Tuning a nanobody against an archaeal prefoldin beta subunit

The target was prefoldin subunit beta from Candidatus Woesearchaeota, possibly just one domain of it. The site was helical, with a hydrophobic patch bordered by charged and polar side chains. Every structure and outcome below was computed, and none was measured.

Target sequence: MQRIQLLEQNIQAVNMQKQQFQTQLFEIDGALKEISTSPVAYKIIGGLMMATDKDTLTKELSSKKELLELRIQTLEKQEKQLKERSKKVQDDVMHKEN

Starting nanobody, 119 residues: QVQLVESGGGLVQAGGSLRLSCAASGYTSSISVMGWYRQAPGKERELVAGIVSDDGYTYYADSVKGRFTISRDNAKNTVYLQMNSLKPEDTAVYYCAALSALRGGTLYWGQGTQVTVSS

The predicted pose of the binder on its target:
């Protein structure tokens, strides 16, 4: 029982972290979409909003997206593995309590 | 604030090997993913290899699978790219990148290190 509770807590923690990064990914995808339709792009340097090249900003956001997707993929794998482990522990407990 | 410093670039003959290093300093606890990008003249910058900070998951572009190995030394806050069986098409400036886990996700870049593979 204690092992199942700890596994469920770990599953919840992984899911919350995944949702945080998925929110960041959603914001990046929105920014990439808006850049494609905007006549100008800006970025913030030292608290100042500066006009910037659309191609440079697109490449920077695309690189962020690539790395963030790697992070999300590992959290999805972690979540799947924790859920499988929790199911196995639950099945073992049920067999012993017959 | 995170600073990244690359080293290990140079001139090497085709078939040779190089090991790139990327030392991270500053607020390194916020880094969630590190990667190596490369940009050849007239080409777009491409992700070559990546490593996730907490479980060591690694990613490789198809063009380098089996030849390049990314690794991390947590004690030194350093990421390495071991490049074996180098080809002339691997010639590029190699950049270390790090993505912060903080909201807004800051992407940090090193200054780059030149790798030149002669035929």
């Amino acid at each position: 029982m204690q092992r199942i509770q700890l596994l469920e807590q770990n599953i919840q923690a992984v899911n919350m972290q995944k949702q945080q990064f998925q929110t960041q990914l959603f914001e990046i995808d929105g920014a990439l979409k808006e850049i494609s339709t905007s006549p100008v792009a800006y970025k913030i340097i030292g608290g100042l909003m500066m006009a910037t090249d659309k191609d440079t900003l697109t490449k920077e956001l695309s690189s962020k997206k690539e790395l963030l997707e790697l992070r999300i993929q590992t959290l999805e794998k972690q979540e799947k593995q924790l859920k499988e482990r929790s199911k196995k522990v639950q099945d073992d407990v049920m067999h012993k309590e017959n | 604030q995170v600073q990244l410093v690359e080293s290990g670039g140079g001139l090497v003959q085709a078939g040779g090997s190089l090991r790139l290093s990327c030392a991270a300093s500053g607020y390194t606890s916020s880094i969630s993913v590190m990667g190596w990008y490369r940009q050849a003249p007239g080409k777009e910058r491409e992700l070559v290899a990546g490593i996730v900070s907490d479980d060591g998951y690694t990613y490789y572009a198809d063009s380098v699978k089996g030849r390049f190995t990314i690794s991390r030394d947590n004690a030194k806050n350093t990421v390495y790219l071991q490049m074996n069986s180098l080809k002339p098409e691997d010639t590029a400036v190699y950049y270390c990148a790090a993505l912060s886990a903080l909201r807004g996700g800051t992407l940090y870049w090193g200054q780059g290190t030149q790798v030149t593979v002669s035929s």

Numbering ran sequentially along each chain, without an antibody scheme. The target's patch consisted of Leu67, Leu68 and Leu70, with Ser63, Lys64 and Glu66 toward one end and Arg71 and Thr74 toward the other. Each candidate was made from, and compared with, the best design so far, called the baseline. All mutations were in the nanobody.

The first candidate combined S32N, Y57D, Y59W and R103K. In CDR2, Tyr57 had packed on target Thr74 and Tyr59 on target Leu70. Ser32 in CDR1 had grazed target Arg71, while Arg103 in CDR3 had no steady contact. It scored far below the baseline and gave no reliable pose. Altering both aromatic contacts may have spoiled the fit, but no single mutation could be blamed.

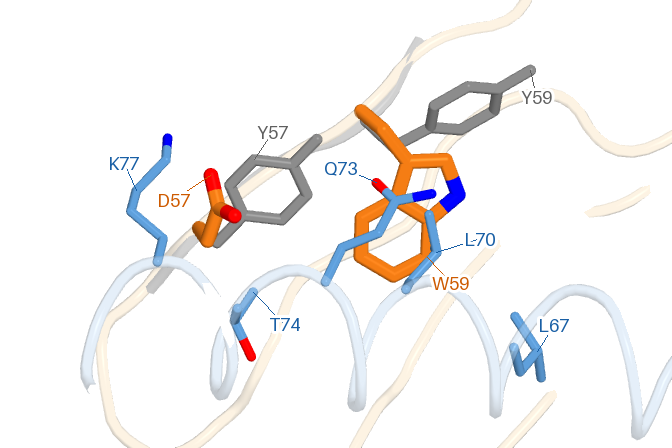
Y59W and Y57D overlaid on the baseline pose near target Leu70 and Thr74, with old side chains gray, new ones orange and target residues blue. The close-ups each come from a single predicted structure, whose polar contacts are dashed; the text goes by what most predictions agree on, which may be fewer bonds.

Next came D55R, reversing the charge of a CDR2 aspartate that only brushed target Thr74. Predicted affinity decreased sharply, and the complex could not be modelled confidently. So light a contact did not explain the loss, though repulsion from nearby target Arg71 was plausible.

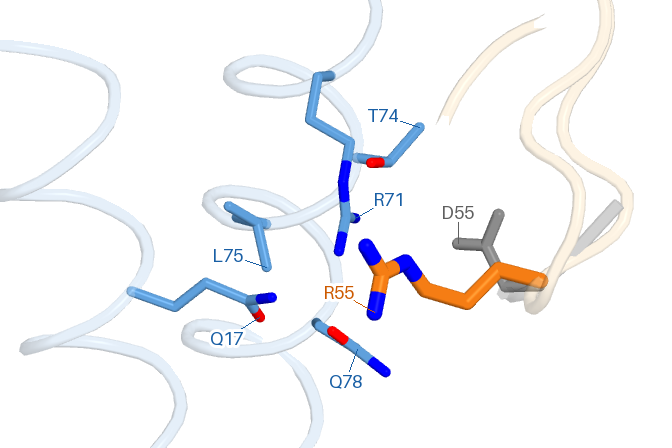
D55R overlaid on the baseline pose near target Arg71 and Thr74.

V33F, D54T, D55I and L107G were tried together. Val33 in CDR1 had rested on target Leu67 and Arg71, and Asp54 in CDR2 had formed a salt bridge with that arginine. Asp55 had skimmed target Thr74, and Leu107 in CDR3 had lain against target Ser63 and Lys64. This candidate underperformed heavily in silico, with no dependable pose. Crowding at 33, lost acidity in CDR2 and a gap at 107 were all possible causes.

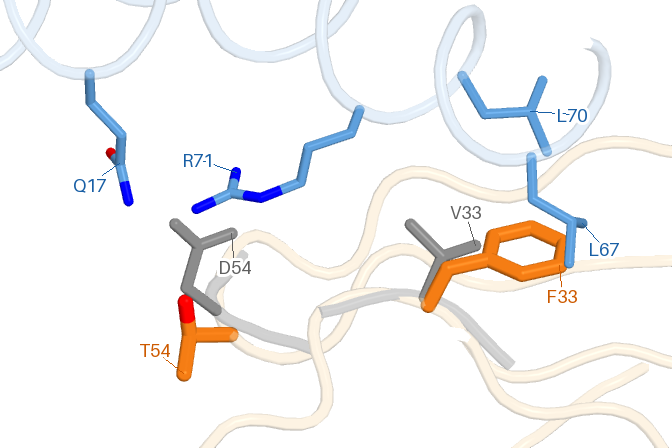
D54T and V33F overlaid on the baseline pose near target Leu67 and Arg71.

Another candidate carried V52H, D54Y, L99I and G105Q. Val52 in CDR2 had sat against target Leu70, Arg71 and Thr74, beside the Asp54 salt bridge. In CDR3, Leu99 had covered target Lys64, Leu67 and Leu68, and the Gly105 backbone had hydrogen bonded to that lysine. The result was far below the baseline, and the binding mode was unresolved. Two rings in CDR2, one replacing the acid, may have been hard to accommodate.

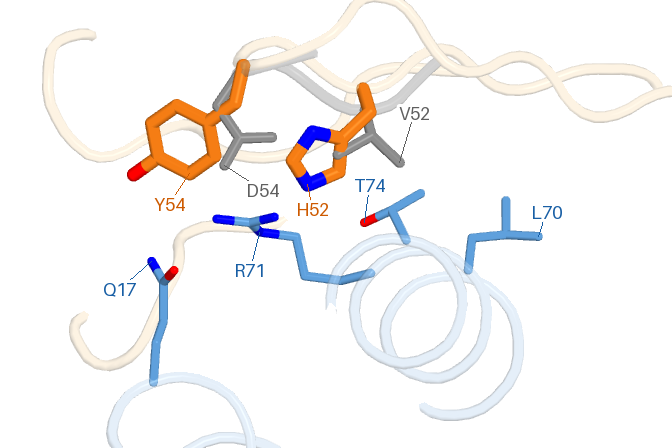
V52H and D54Y overlaid on the baseline pose near target Leu70, Arg71 and Thr74.

L99Q changed only the CDR3 leucine lying on target Lys64, Leu67 and Leu68. Predicted affinity decreased, and no trustworthy pose emerged. A polar amide was probably a poorer partner for the target's leucines, which could not satisfy it with hydrogen bonds.

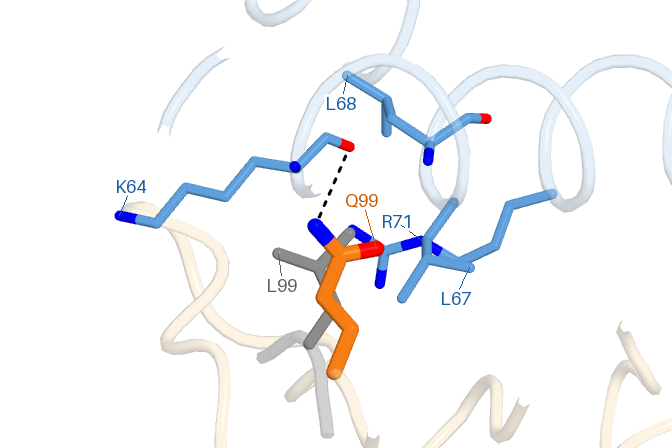
L99Q beside target Lys64, Leu67 and Leu68.

L99R put a long, charged side chain in place of the same leucine. It underperformed by a wide margin in silico, again without a credible pose. Burying a charge against leucines is costly, and target Lys64 may have repelled it too.

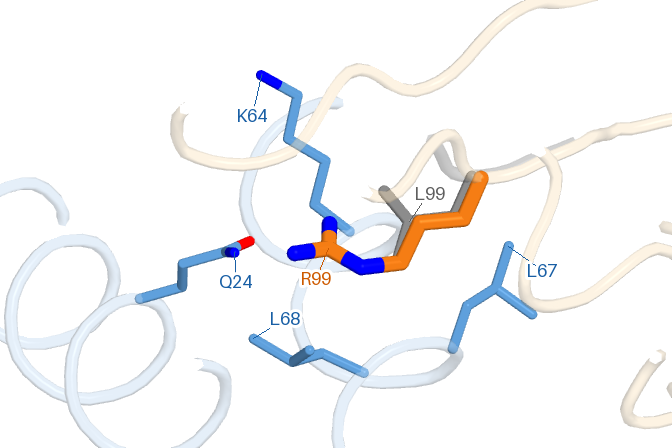
L99R overlaid on the baseline pose near target Lys64, Leu67 and Leu68.

The following candidate had S32T, G50S, Y57R and Y59W. Ser32 and CDR2's Gly50 had lightly touched target Arg71 and Leu70, respectively, while the tyrosines had packed on target Thr74 and Leu70. It scored far below the baseline and could not be placed with confidence. As in the first candidate, both tyrosines had gone, which suggested a role for them without isolating it.

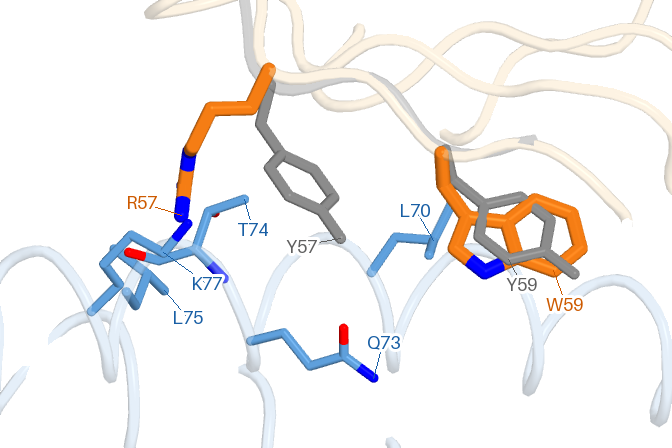
Y57R and Y59W overlaid on the baseline pose near target Leu70 and Thr74.

T106S removed a methyl group from a CDR3 threonine with no steady target contact. Predicted affinity was essentially unchanged, so the baseline stayed. The serine just grazed target Lys64, consistent with a peripheral position.

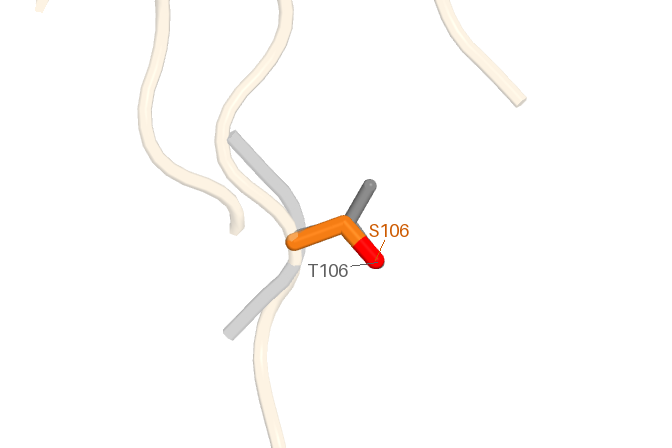
T106S, with no target residue close enough to be drawn.

S32E lengthened and charged the CDR1 serine that had brushed target Arg71. This candidate outperformed the baseline in silico and replaced it. Glu32 formed a salt bridge with target Arg71, packed on that arginine and target Phe21, and hydrogen bonded to target Gln17. Elsewhere, the nanobody's Asp54 gained a hydrogen bond to target Gln78, while its Val52 lost contact with target Leu70. Glutamate probably helped by supplying both the reach and the complementary charge that serine lacked.

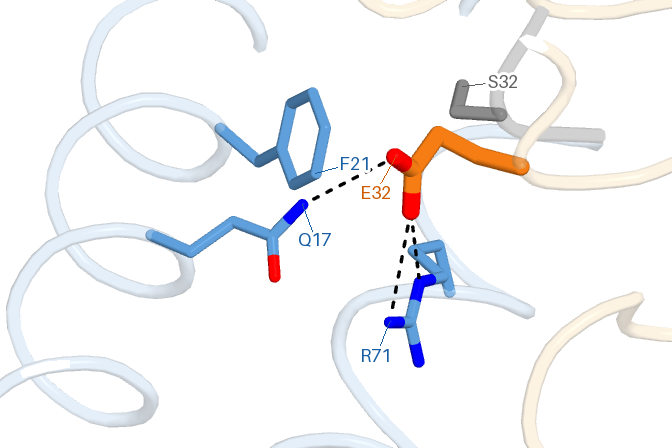
S32E beside target Gln17, Phe21 and Arg71.

With Glu32 in place, G105S added a side chain to the CDR3 glycine whose backbone bonded to target Lys64. It scored about level with the baseline and was not kept. Ser105 retained that bond and added one to target Gln24. The nanobody's Val52 regained target Leu70, but its Glu32 stopped packing on target Arg71, so gains and losses may have cancelled.

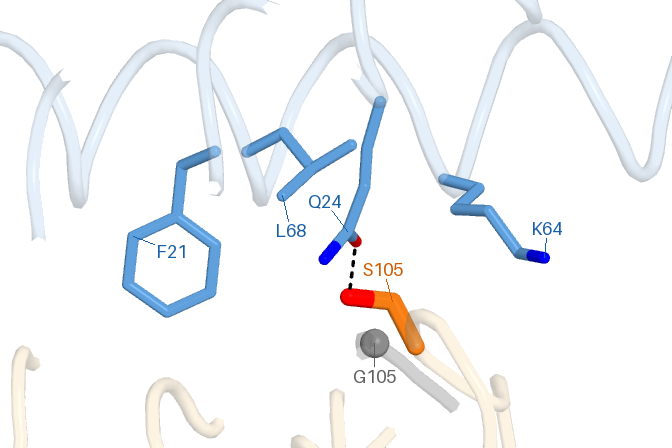
G105S beside target Gln24 and Lys64.

E32T, Y57S, L99N and L107Y came as a set. Glu32 had engaged target Gln17, Phe21 and Arg71, and Tyr57 had packed on target Thr74 while hydrogen bonding to target Gln73. Leu99 had covered target Leu67 and Leu68, and Leu107 had met target Ser63 and Lys64. Predicted affinity decreased steeply, leaving no reliable pose. Losing the acid and making 99 polar were both reasonable suspects, given the earlier single mutations.

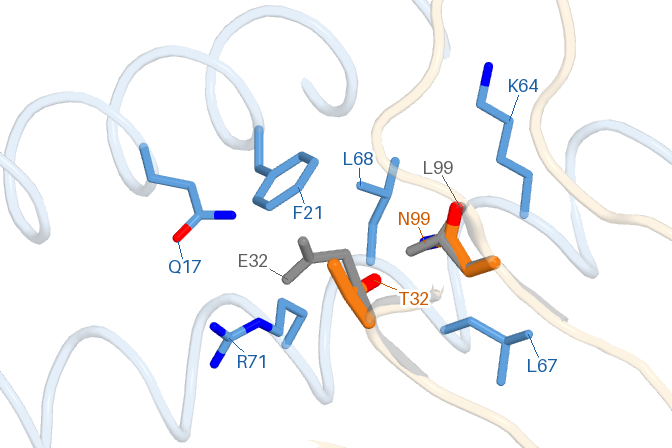
E32T and L99N overlaid on the baseline pose near target Phe21, Leu67, Leu68 and Arg71.

Then came V33I, G50N, G104Y and T106E. Val33 had packed on target Leu67 and Arg71. The others had made only glancing contacts: Gly50 with target Leu70 and, in CDR3, Gly104 with target Phe21 and Gln24 and Thr106 with target Lys64. The candidate scored far below the baseline, its placement uncertain. Every mutation added bulk, so crowding was a possible explanation.

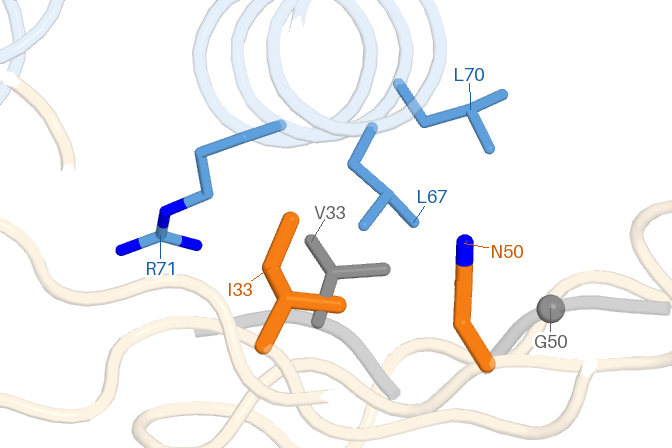
V33I and G50N beside target Leu67, Leu70 and Arg71.

L99V shortened the leucine on target Leu67 and Leu68 while keeping it hydrophobic. It underperformed in silico. Val99 still touched both leucines, but the nanobody's Val33 lost its packing on target Arg71. Hydrophobicity alone was apparently insufficient, and the shorter side chain may have filled the space less well.

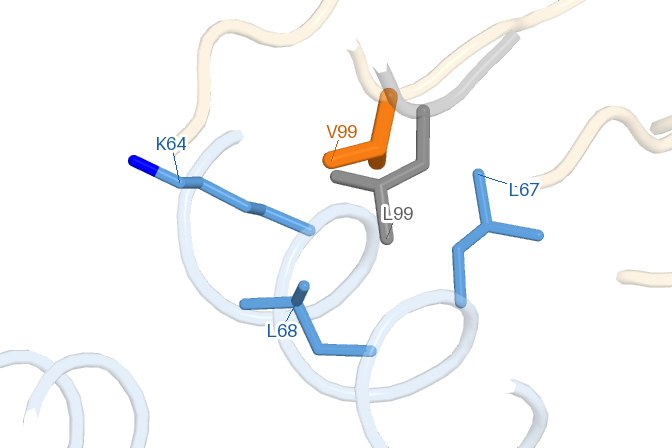
L99V beside target Lys64, Leu67 and Leu68.

G104S replaced the CDR3 glycine that skimmed target Phe21 and Gln24. Predicted affinity decreased. Yet the Ser104 backbone bonded to target Lys64, and the nanobody's Val52 and Leu99 picked up packing on target Leu70 and Lys64, respectively. These contacts did not account for the decline.

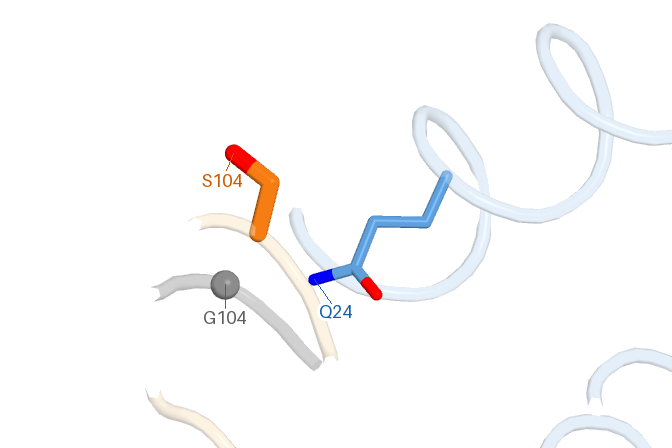
G104S beside target Gln24.

G50D introduced an acid at the CDR2 glycine that lightly touched target Leu70. The candidate fell far below the baseline in silico and had no convincing pose. Together with the sets containing serine or asparagine here, this suggested little room for a polar side chain against the target's leucines.

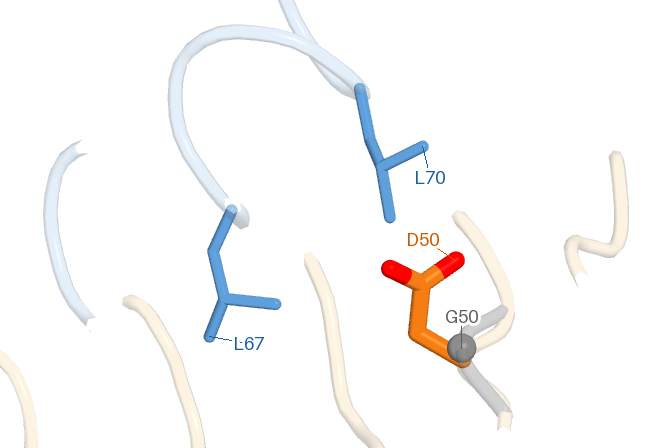
G50D overlaid on the baseline pose near target Leu67 and Leu70.

The next candidate joined S53I in CDR2 with R103F, G104N and G105S in CDR3. Ser53 and Arg103 had lacked steady contacts, Gly104 had grazed target Phe21 and Gln24, and the Gly105 backbone had bonded to target Lys64. Predicted affinity increased, and this became the baseline with all four mutations retained. Asn104 and Ser105 each hydrogen bonded to target Gln24 and, through the backbone, to target Lys64, with Asn104 also packing on the glutamine. The nanobody's Val52 and Asp55 gained packing on target Leu70 and Thr74, respectively, while Ile53 and Phe103 made no steady contact. The polar pair may have anchored the loop, although this comparison could not divide the credit.

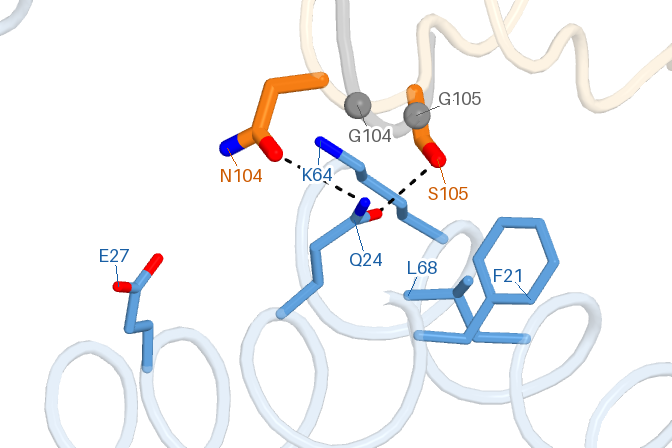
G105S and G104N beside target Phe21, Gln24 and Lys64.

E32K, V52Y, N104D and S105Y followed. Glu32 had packed on target Phe21 and paired with target Arg71, Val52 had met target Leu70, Arg71 and Thr74, and Asn104 and Ser105 had held target Gln24 and Lys64. This set underperformed severely in silico, without a dependable pose. A lysine facing the target's arginine was one likely problem, and two bulky tyrosines were another.

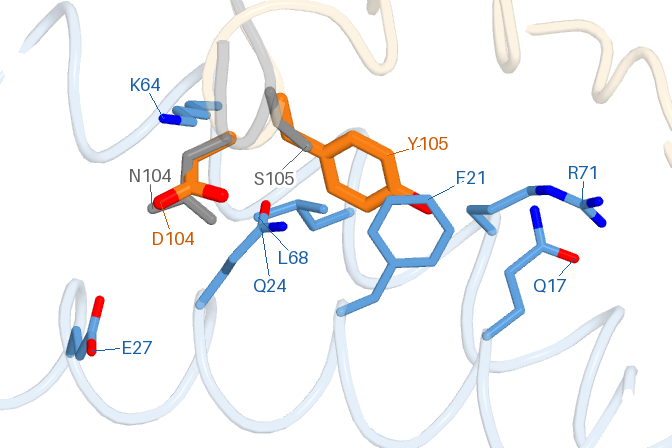
S105Y and N104D overlaid on the baseline pose near target Gln24, Glu27 and Lys64.

S105G restored glycine where serine had bonded to target Gln24 and Lys64. It scored below the baseline. The backbone bond to the lysine survived, and the nanobody's Leu99 gained packing on it, but position 105 lost its bond to target Gln24. Serine therefore seemed useful in this background despite being neutral earlier, perhaps because it worked with neighboring Asn104.

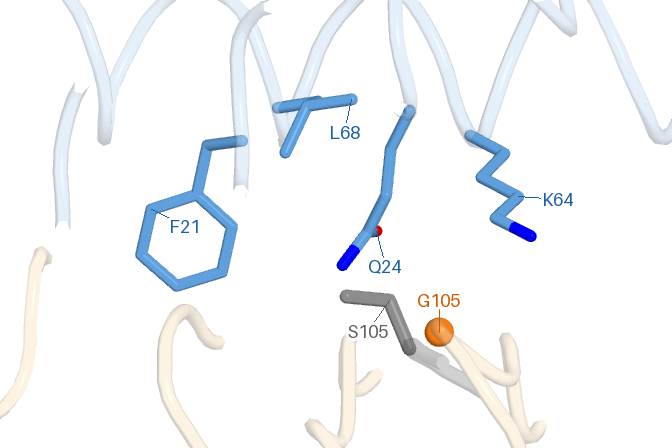
S105G beside target Gln24 and Lys64.

L99W placed a large aromatic ring where leucine had rested on target Leu67 and Leu68. Predicted affinity decreased. Trp99 kept those contacts and reached target Phe21 and Arg71, and the nanobody's Ala101 also met that phenylalanine. However, Asn104 lost both its hydrogen bond and its packing with target Gln24. The extra bulk probably shifted CDR3, costing more than the added packing returned.

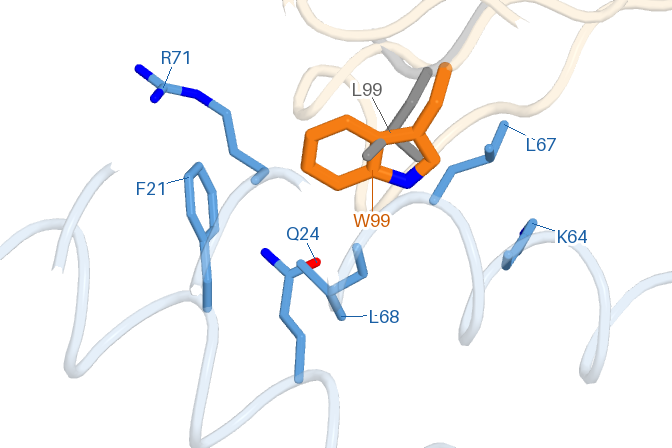
L99W beside target Phe21, Gln24, Leu67, Leu68 and Arg71.

The best design overall carried S32E, S53I, R103F, G104N and G105S. It scored far above the starting nanobody in silico, though its predicted interface was only moderately confident.

Final sequence: QVQLVESGGGLVQAGGSLRLSCAASGYTSSIEVMGWYRQAPGKERELVAGIVIDDGYTYYADSVKGRFTISRDNAKNTVYLQMNSLKPEDTAVYYCAALSALFNSTLYWGQGTQVTVSS

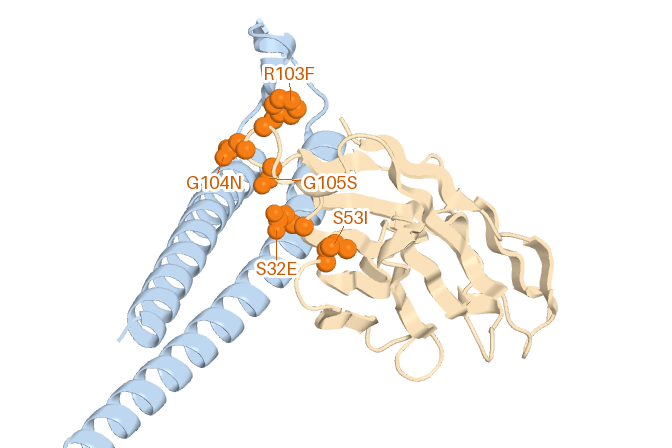
The final complex, with the target pale blue, the nanobody pale orange and side chains differing from the start as orange spheres.

For this target, the predictions favored a closely fitted hydrophobic center. On the nanobody, that meant Leu99 over target Leu67 and Leu68, where polar, smaller and larger replacements all did worse, and glycine at 50. Val33, Val52, Tyr57, Tyr59 and Leu107 completed the packing, though they were changed only in combinations. In the framework, Tyr37, Leu47 and Trp109 lined the target's Ser63 to Leu67 stretch and Glu44 paired with target Lys59, but none was varied.

Around that center, the predictions favored acids near target Arg71, with the clearest evidence for nanobody Glu32 and support from the Asp54 salt bridge. They also favored compact, neutral hydrogen bonders facing target Gln24 and Lys64, specifically nanobody Asn104 together with Ser105, since serine alone at either position had not helped. They argued against arginine at 55, charge against the leucine patch, and bulk that gained packing at the expense of the CDR3 hydrogen bonds.